# Tuning a minibinder against the strand edge of PutR

An exposed β-strand poses a chemical problem: its backbone amides and carbonyls are already satisfied by water, so a binder must replace those hydrogen bonds while fitting the side chains around them. The target here was PutR, a transcriptional activator of PutA and PutP from Gammaproteobacteria, and the binder was a 67-residue miniprotein. All structures and outcomes below are model predictions, not experimental results.

Target sequence: MRRLERDGFITGYVALADAALLNANTVAFIQVLLTNTSTENLRAFNREMRALAEVESCHMVAGGFDYLIKIRCADMQHYQRFLGEKLAAIPLVAQTHTYVVIEEVKSETAIPLDNVPR

Starting binder sequence: SNRRVIIHIIFLRVSEEEFKEKAKSEREKAERELERLRKKGKYRMTFKIYKIGENPYFIIIIHEELN

In the starting model, the binder's first strand paired with the target strand running from Ala94 to Val100. Its second and third strands lay against target Phe9, Tyr13, Leu16 and Leu83. Each candidate was built on the running best, initially this design, and compared with it.

## 1. His8Asp + Arg13Ser + Glu26Lys

Binder His8 rested against target His97 and Tyr99, and Glu26 grazed that same histidine. Binder Arg13 hydrogen-bonded to the backbone of target Ala88, Ile90 and Val93 and paired its own backbone with Ala94.

These substitutions produced weaker predicted binding, and the starting design was retained. The candidate could not be placed reliably on the target. Serine is too short to reproduce arginine's reach into the loop, a plausible cause, though any of the three changes could have contributed.

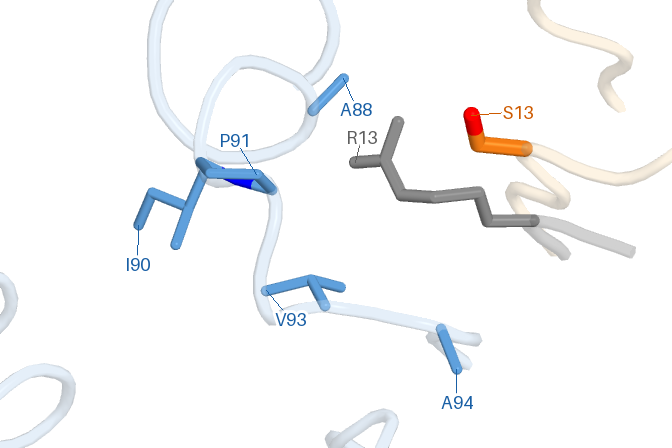
Arg13Ser near target Ala88, Ile90, Pro91, Val93 and Ala94, with the old side chain gray, the new one orange and target residues blue. Each close-up shows one of several predicted models, with close polar atoms joined by dashes; the description keeps to bonds found in a majority of the models.

## 2. Glu64Asp

Glu64, on the binder's third strand, only brushed target Leu16.

With Glu64Asp installed, the design was predicted to be a roughly equivalent binder and was not adopted. The shorter aspartate had no lasting target contact. The pose shifted, bringing binder Ile59 and Ile61 against target Tyr13 and separating binder Phe58 from target Leu83. Those gains and losses may have canceled.

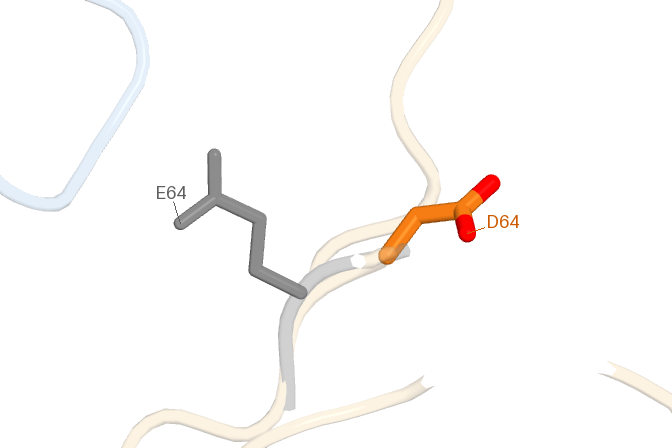
Glu64Asp, with the old binder laid onto the new pose and no target residue near enough to draw.

## 3. Phe11Arg + Ile60Tyr

Binder Phe11 sat among target Ala88, Val93, Gln95 and Thr96, pairing its backbone with Thr96. On the third strand, binder Ile60 met target Phe9 and Tyr13.

This variant's affinity was estimated to be lower than that of the running best, so it was dropped. No dependable pose emerged. Arginine brought charge to a partly nonpolar site, while tyrosine added bulk beside two aromatic rings; either could have disturbed the fit.

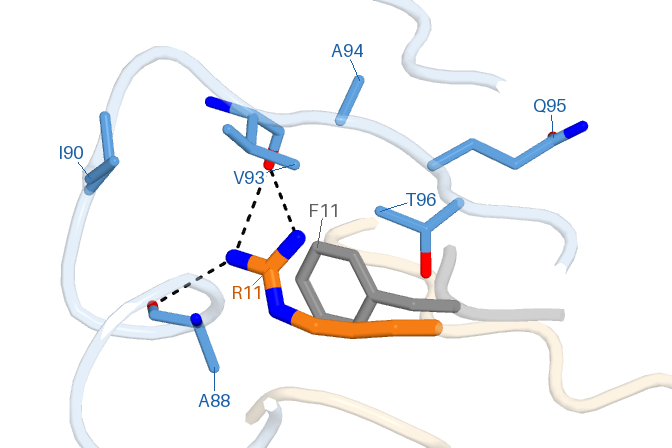
Phe11Arg among target Ala88, Ile90, Val93, Ala94, Gln95 and Thr96.

## 4. Phe58Leu

Phe58, on the binder's third strand, leaned on target Leu83.

With Phe58Leu present, the binder's predicted hold tightened greatly, making this the running best. The leucine lay against target Phe9 instead. A smaller, still hydrophobic side chain may have let the sheet settle more comfortably, although one exchanged contact hardly explained so large a gain.

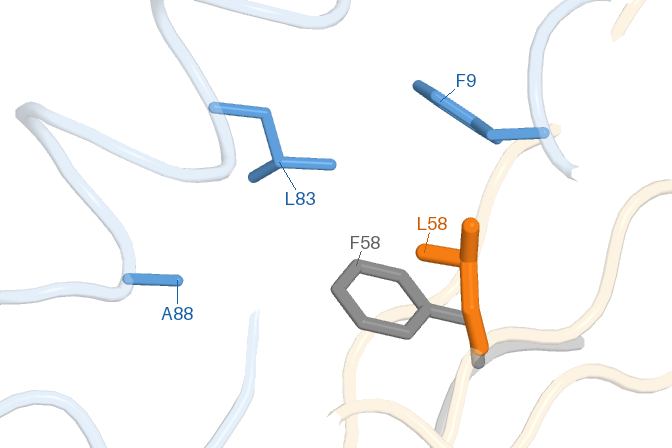
Phe58Leu with target Phe9, Leu83 and Ala88.

## 5. His8Glu + Ile49Phe + Lys51Ala

In the running best, binder His8 touched target Tyr99. Ile49 and Lys51, on the binder's second strand, had no consistent target partners.

For this variant, predicted affinity rose, and all three substitutions were carried forward. Glu8 kept the Tyr99 contact and added a hydrogen bond to target His97, while binder Thr46 gained contact with target Leu16. Phe49 and Ala51 stayed off the interface. A carboxylate is a natural partner for histidine, and glutamate reaches farther than the aspartate of candidate 1, but neither was tested alone.

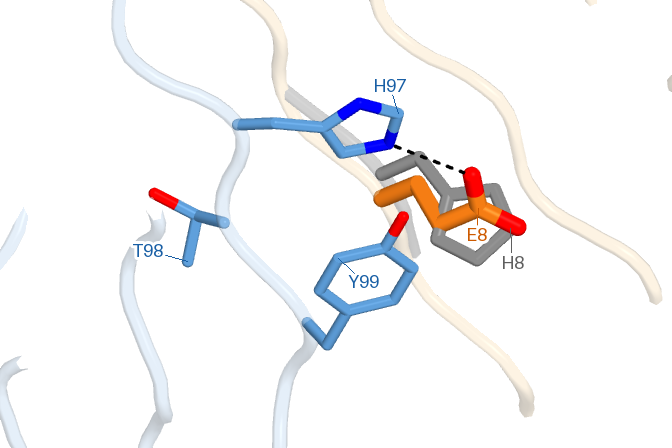
His8Glu beside target His97, Thr98 and Tyr99.

## 6. Ile7Val + Glu26Asp + Ile60Met

Binder Ile7 met target Val100 through both its side chain and backbone hydrogen bonding. Binder Glu26 and Ile60 made only glancing contact with target His97 and Tyr13, respectively.

Together, the substitutions were predicted to strongly disfavor complex formation and were discarded. The binding pose became uncertain. Trimming Ile7 may have loosened the end of the paired strands, and methionine is more flexible and less suited to a strand than isoleucine, but the effects could not be separated.

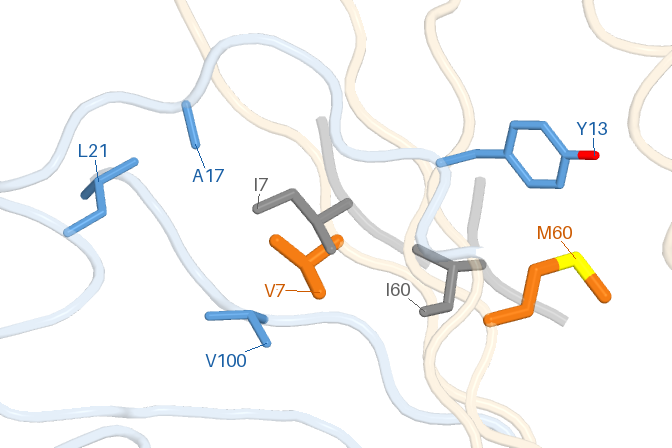
Ile7Val and Ile60Met with target Tyr13, Ala17, Leu21 and Val100.

## 7. Lys22Trp + Ile62Phe

Lys22, on the binder's helix, skimmed target Gln95, and Ile62, on its third strand, rested on target Leu16.

The pair produced much weaker predicted binding, leaving the running best unchanged. No trustworthy complex was modeled. Both substitutions introduced rigid rings, and either might have demanded more room than was available.

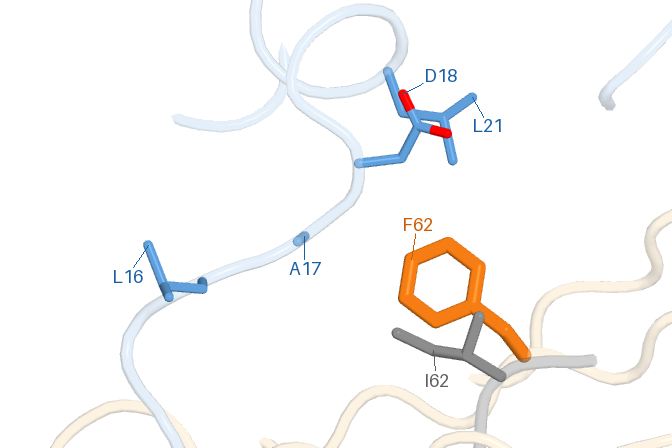
Ile62Phe near target Leu16, Ala17, Asp18 and Leu21.

## 8. Leu12Phe

Leu12, in the binder's pairing strand, lay against target Gln95.

With Leu12Phe installed, the design was predicted to be a superior binder and became the running best. Phenylalanine kept the Gln95 contact. Elsewhere, binder Val5, Ile7 and Ile9 gained contacts with target Leu21, Val14 and Ile10, respectively, while binder Thr46 left target Leu16. The flat ring may have offered glutamine a broader surface and helped seat the whole strand.

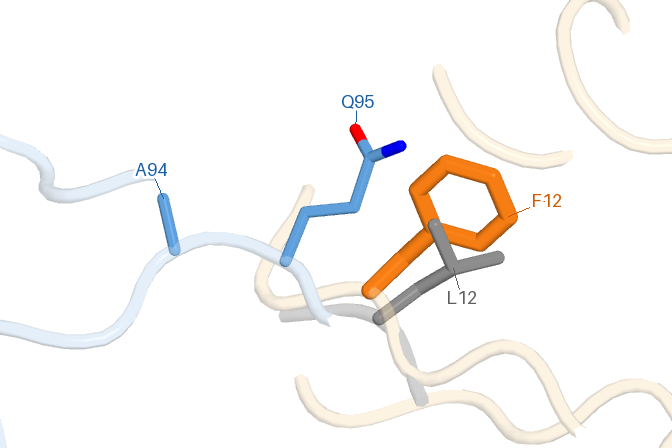
Leu12Phe beside target Ala94 and Gln95.

## 9. Val5Ile + Tyr43Trp + Thr46Ile

Binder Val5, early in the first strand, touched target Leu21. On the binder's second strand, Thr46 met target Tyr13, whereas Tyr43 had no regular target contact.

This variant's affinity was estimated to be far below that of the running best, and it was set aside. Its placement on the target was unresolved. All three side chains grew, so crowding was possible, but the responsible position was unclear.

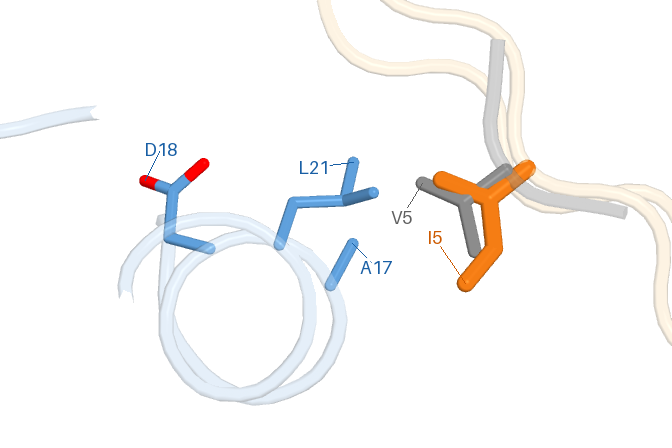
Val5Ile near target Ala17, Asp18 and Leu21.

## 10. Val5Ile + Lys40Arg

Binder Val5, the neighbor of target Leu21, was changed again, now alongside Lys40, a helix residue away from the interface.

With both present, the predicted hold loosened sharply, and neither was kept. In a shifted pose, Ile5 met target Ile102, binder Ile52 reached target Gly84, and Arg40 remained uninvolved. Binder Ile7 lost target Val14, Leu58 lost target Ile10, and Tyr50 lost a hydrogen bond to target Tyr13. Suspicion fell on Val5Ile, which the previous candidate shared.

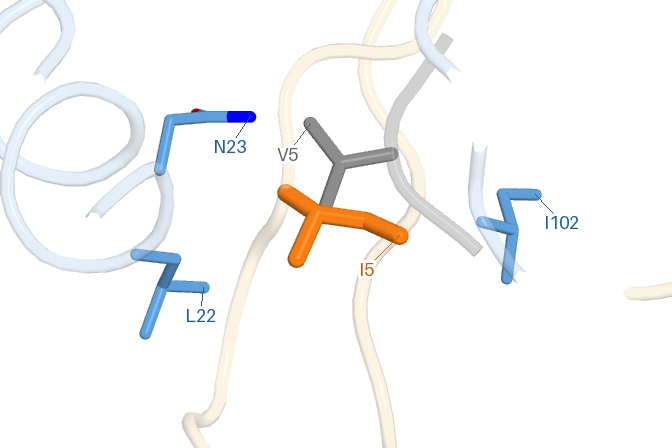
Val5Ile with target Leu22, Asn23 and Ile102, with the old binder laid onto the new pose.

## 11. Val5Ile

This candidate isolated the addition of one carbon to binder Val5, which rested on target Leu21.

For Val5Ile alone, predicted affinity fell steeply, so valine stayed. Ile5 only grazed target Leu21 and Ile102. The pose moved, separating binder Ile7, Ile9 and Phe11 from target Val14, Ile10 and Val93, respectively. The larger side chain apparently unseated the strand, which could also account for the previous two outcomes.

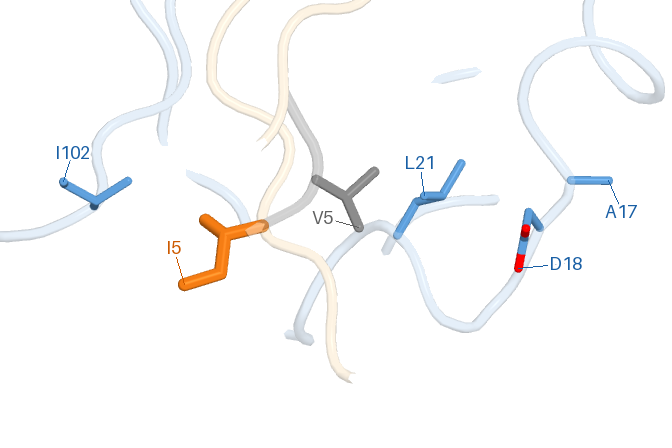
Val5Ile with target Ala17, Asp18, Leu21 and Ile102.

## 12. Lys48Ile

Lys48, on the binder's second strand, lay against target Tyr13.

Lys48Ile was predicted to heavily disfavor complex formation and was rejected. The model found no convincing pose. Lysine can lay its flexible carbon chain along a ring while keeping its charge in water, an arrangement that short, branched isoleucine probably could not imitate.

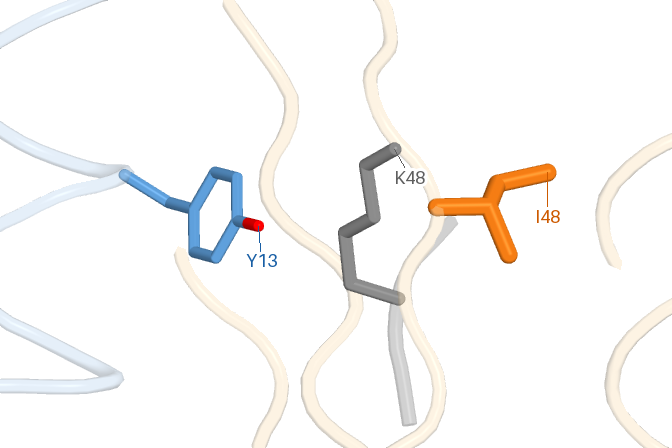
Lys48Ile beside target Tyr13, with the variant laid onto the earlier design's pose.

## 13. Phe12Gln

The ring of binder Phe12 rested against target Gln95.

Phe12Gln produced far weaker predicted binding, and phenylalanine remained. The complex had no reliable geometry. Although two glutamines can hydrogen-bond, this position seemed to need nonpolar surface, which both leucine and phenylalanine had supplied.

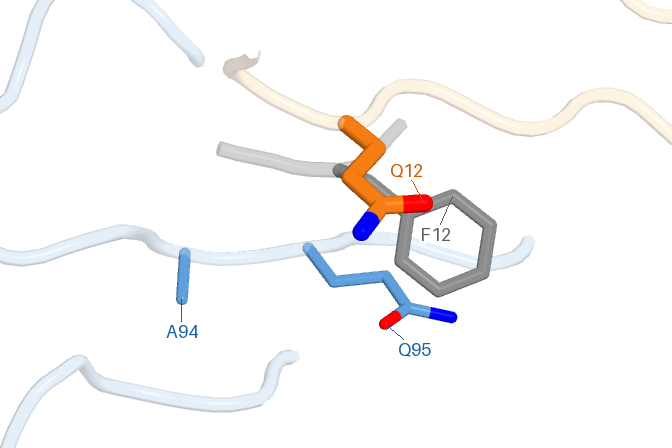
Phe12Gln near target Ala94 and Gln95.

## 14. Tyr50Glu + Pro56Lys

Tyr50, on the binder's second strand, touched target Phe9 and Tyr13 and hydrogen-bonded to the latter. Binder Pro56, on the third strand, had no persistent target contact.

With both installed, the design was predicted to be a superior binder and took over as the running best. Glu50 merely brushed target Phe9, and Lys56 brushed target Ala88. However, binder Ile9, Phe11 and Arg13 gained packing with target Thr98, Thr96 and Pro91, respectively. Removing the bulky ring or the proline's backbone constraint may have let the strands pair more closely.

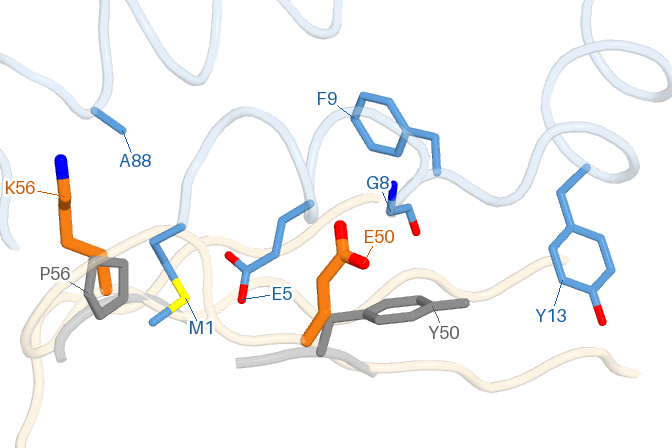
Tyr50Glu and Pro56Lys with target Glu5, Gly8, Phe9, Tyr13 and Ala88.

## 15. Phe12Met

Binder Phe12 still lay against target Gln95.

The Phe12Met variant's affinity was estimated to be lower than that of the running best, and it was not retained. Methionine preserved the Gln95 contact, but binder Ile9 lost its packing with target Thr98. Taken with leucine and glutamine, this suggested that nonpolar character helped here and a rigid ring helped more.

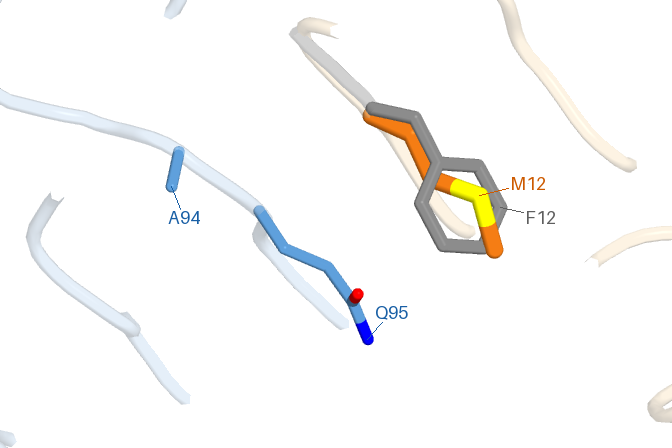
Phe12Met beside target Ala94 and Gln95.

## 16. Val5Trp + Arg13Val

Binder Val5 now touched target Ala20. Binder Arg13 hydrogen-bonded to the backbone of target Ala88, Ile90, Pro91 and Val93, packed against Pro91 and Ala94, and paired its backbone with Ala94.

With these substitutions present, the predicted hold loosened drastically, and the running best stood. No credible pose remained. Tryptophan enlarged a position that had not tolerated isoleucine, and valine could not supply arginine's side-chain hydrogen bonds; either might have sufficed.

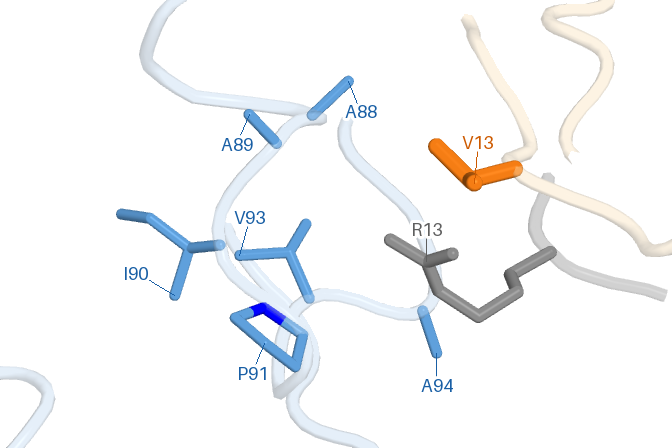
Arg13Val near target Ala88, Ala89, Ile90, Pro91, Val93 and Ala94.

## What the target wants from a binder

The best design overall was candidate 14, carrying His8Glu + Leu12Phe + Ile49Phe + Tyr50Glu + Lys51Ala + Pro56Lys + Phe58Leu. It was predicted to bind far better than the start, with a confidently modeled interface.

Final binder sequence: SNRRVIIEIIFFRVSEEEFKEKAKSEREKAERELERLRKKGKYRMTFKFEAIGENKYLIIIIHEELN

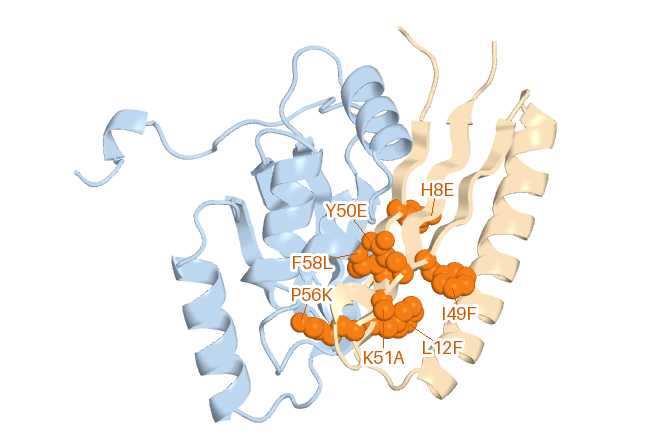
The final complex, with the target pale blue, the binder pale orange and side chains that differ from the start shown as orange spheres.

The predictions favored a paired strand in which binder Ile7, Ile9, Phe11 and Arg13 made backbone hydrogen bonds with target Val100, Thr98, Thr96 and Ala94. The first three also supplied hydrophobic packing, while arginine reached the backbone of the adjoining target loop. Single substitutions supported a small valine at binder position 5, phenylalanine at 12 against target Gln95, lysine at 48 along target Tyr13, and leucine at 58 against target Phe9. Glutamate at 8, facing target His97, and the pair Glu50 and Lys56 had support only from combined changes.

The predictions argued against enlarging binder position 5, placing a polar or flexible side chain at 12, and shortening Lys48 to isoleucine. Less conclusively, they discouraged charge at 11, loss of Arg13, and aromatic rings in place of Ile60 or Ile62, which met target Phe9 and Tyr13. Overall, they favored side chains sized to keep the two strands closely paired.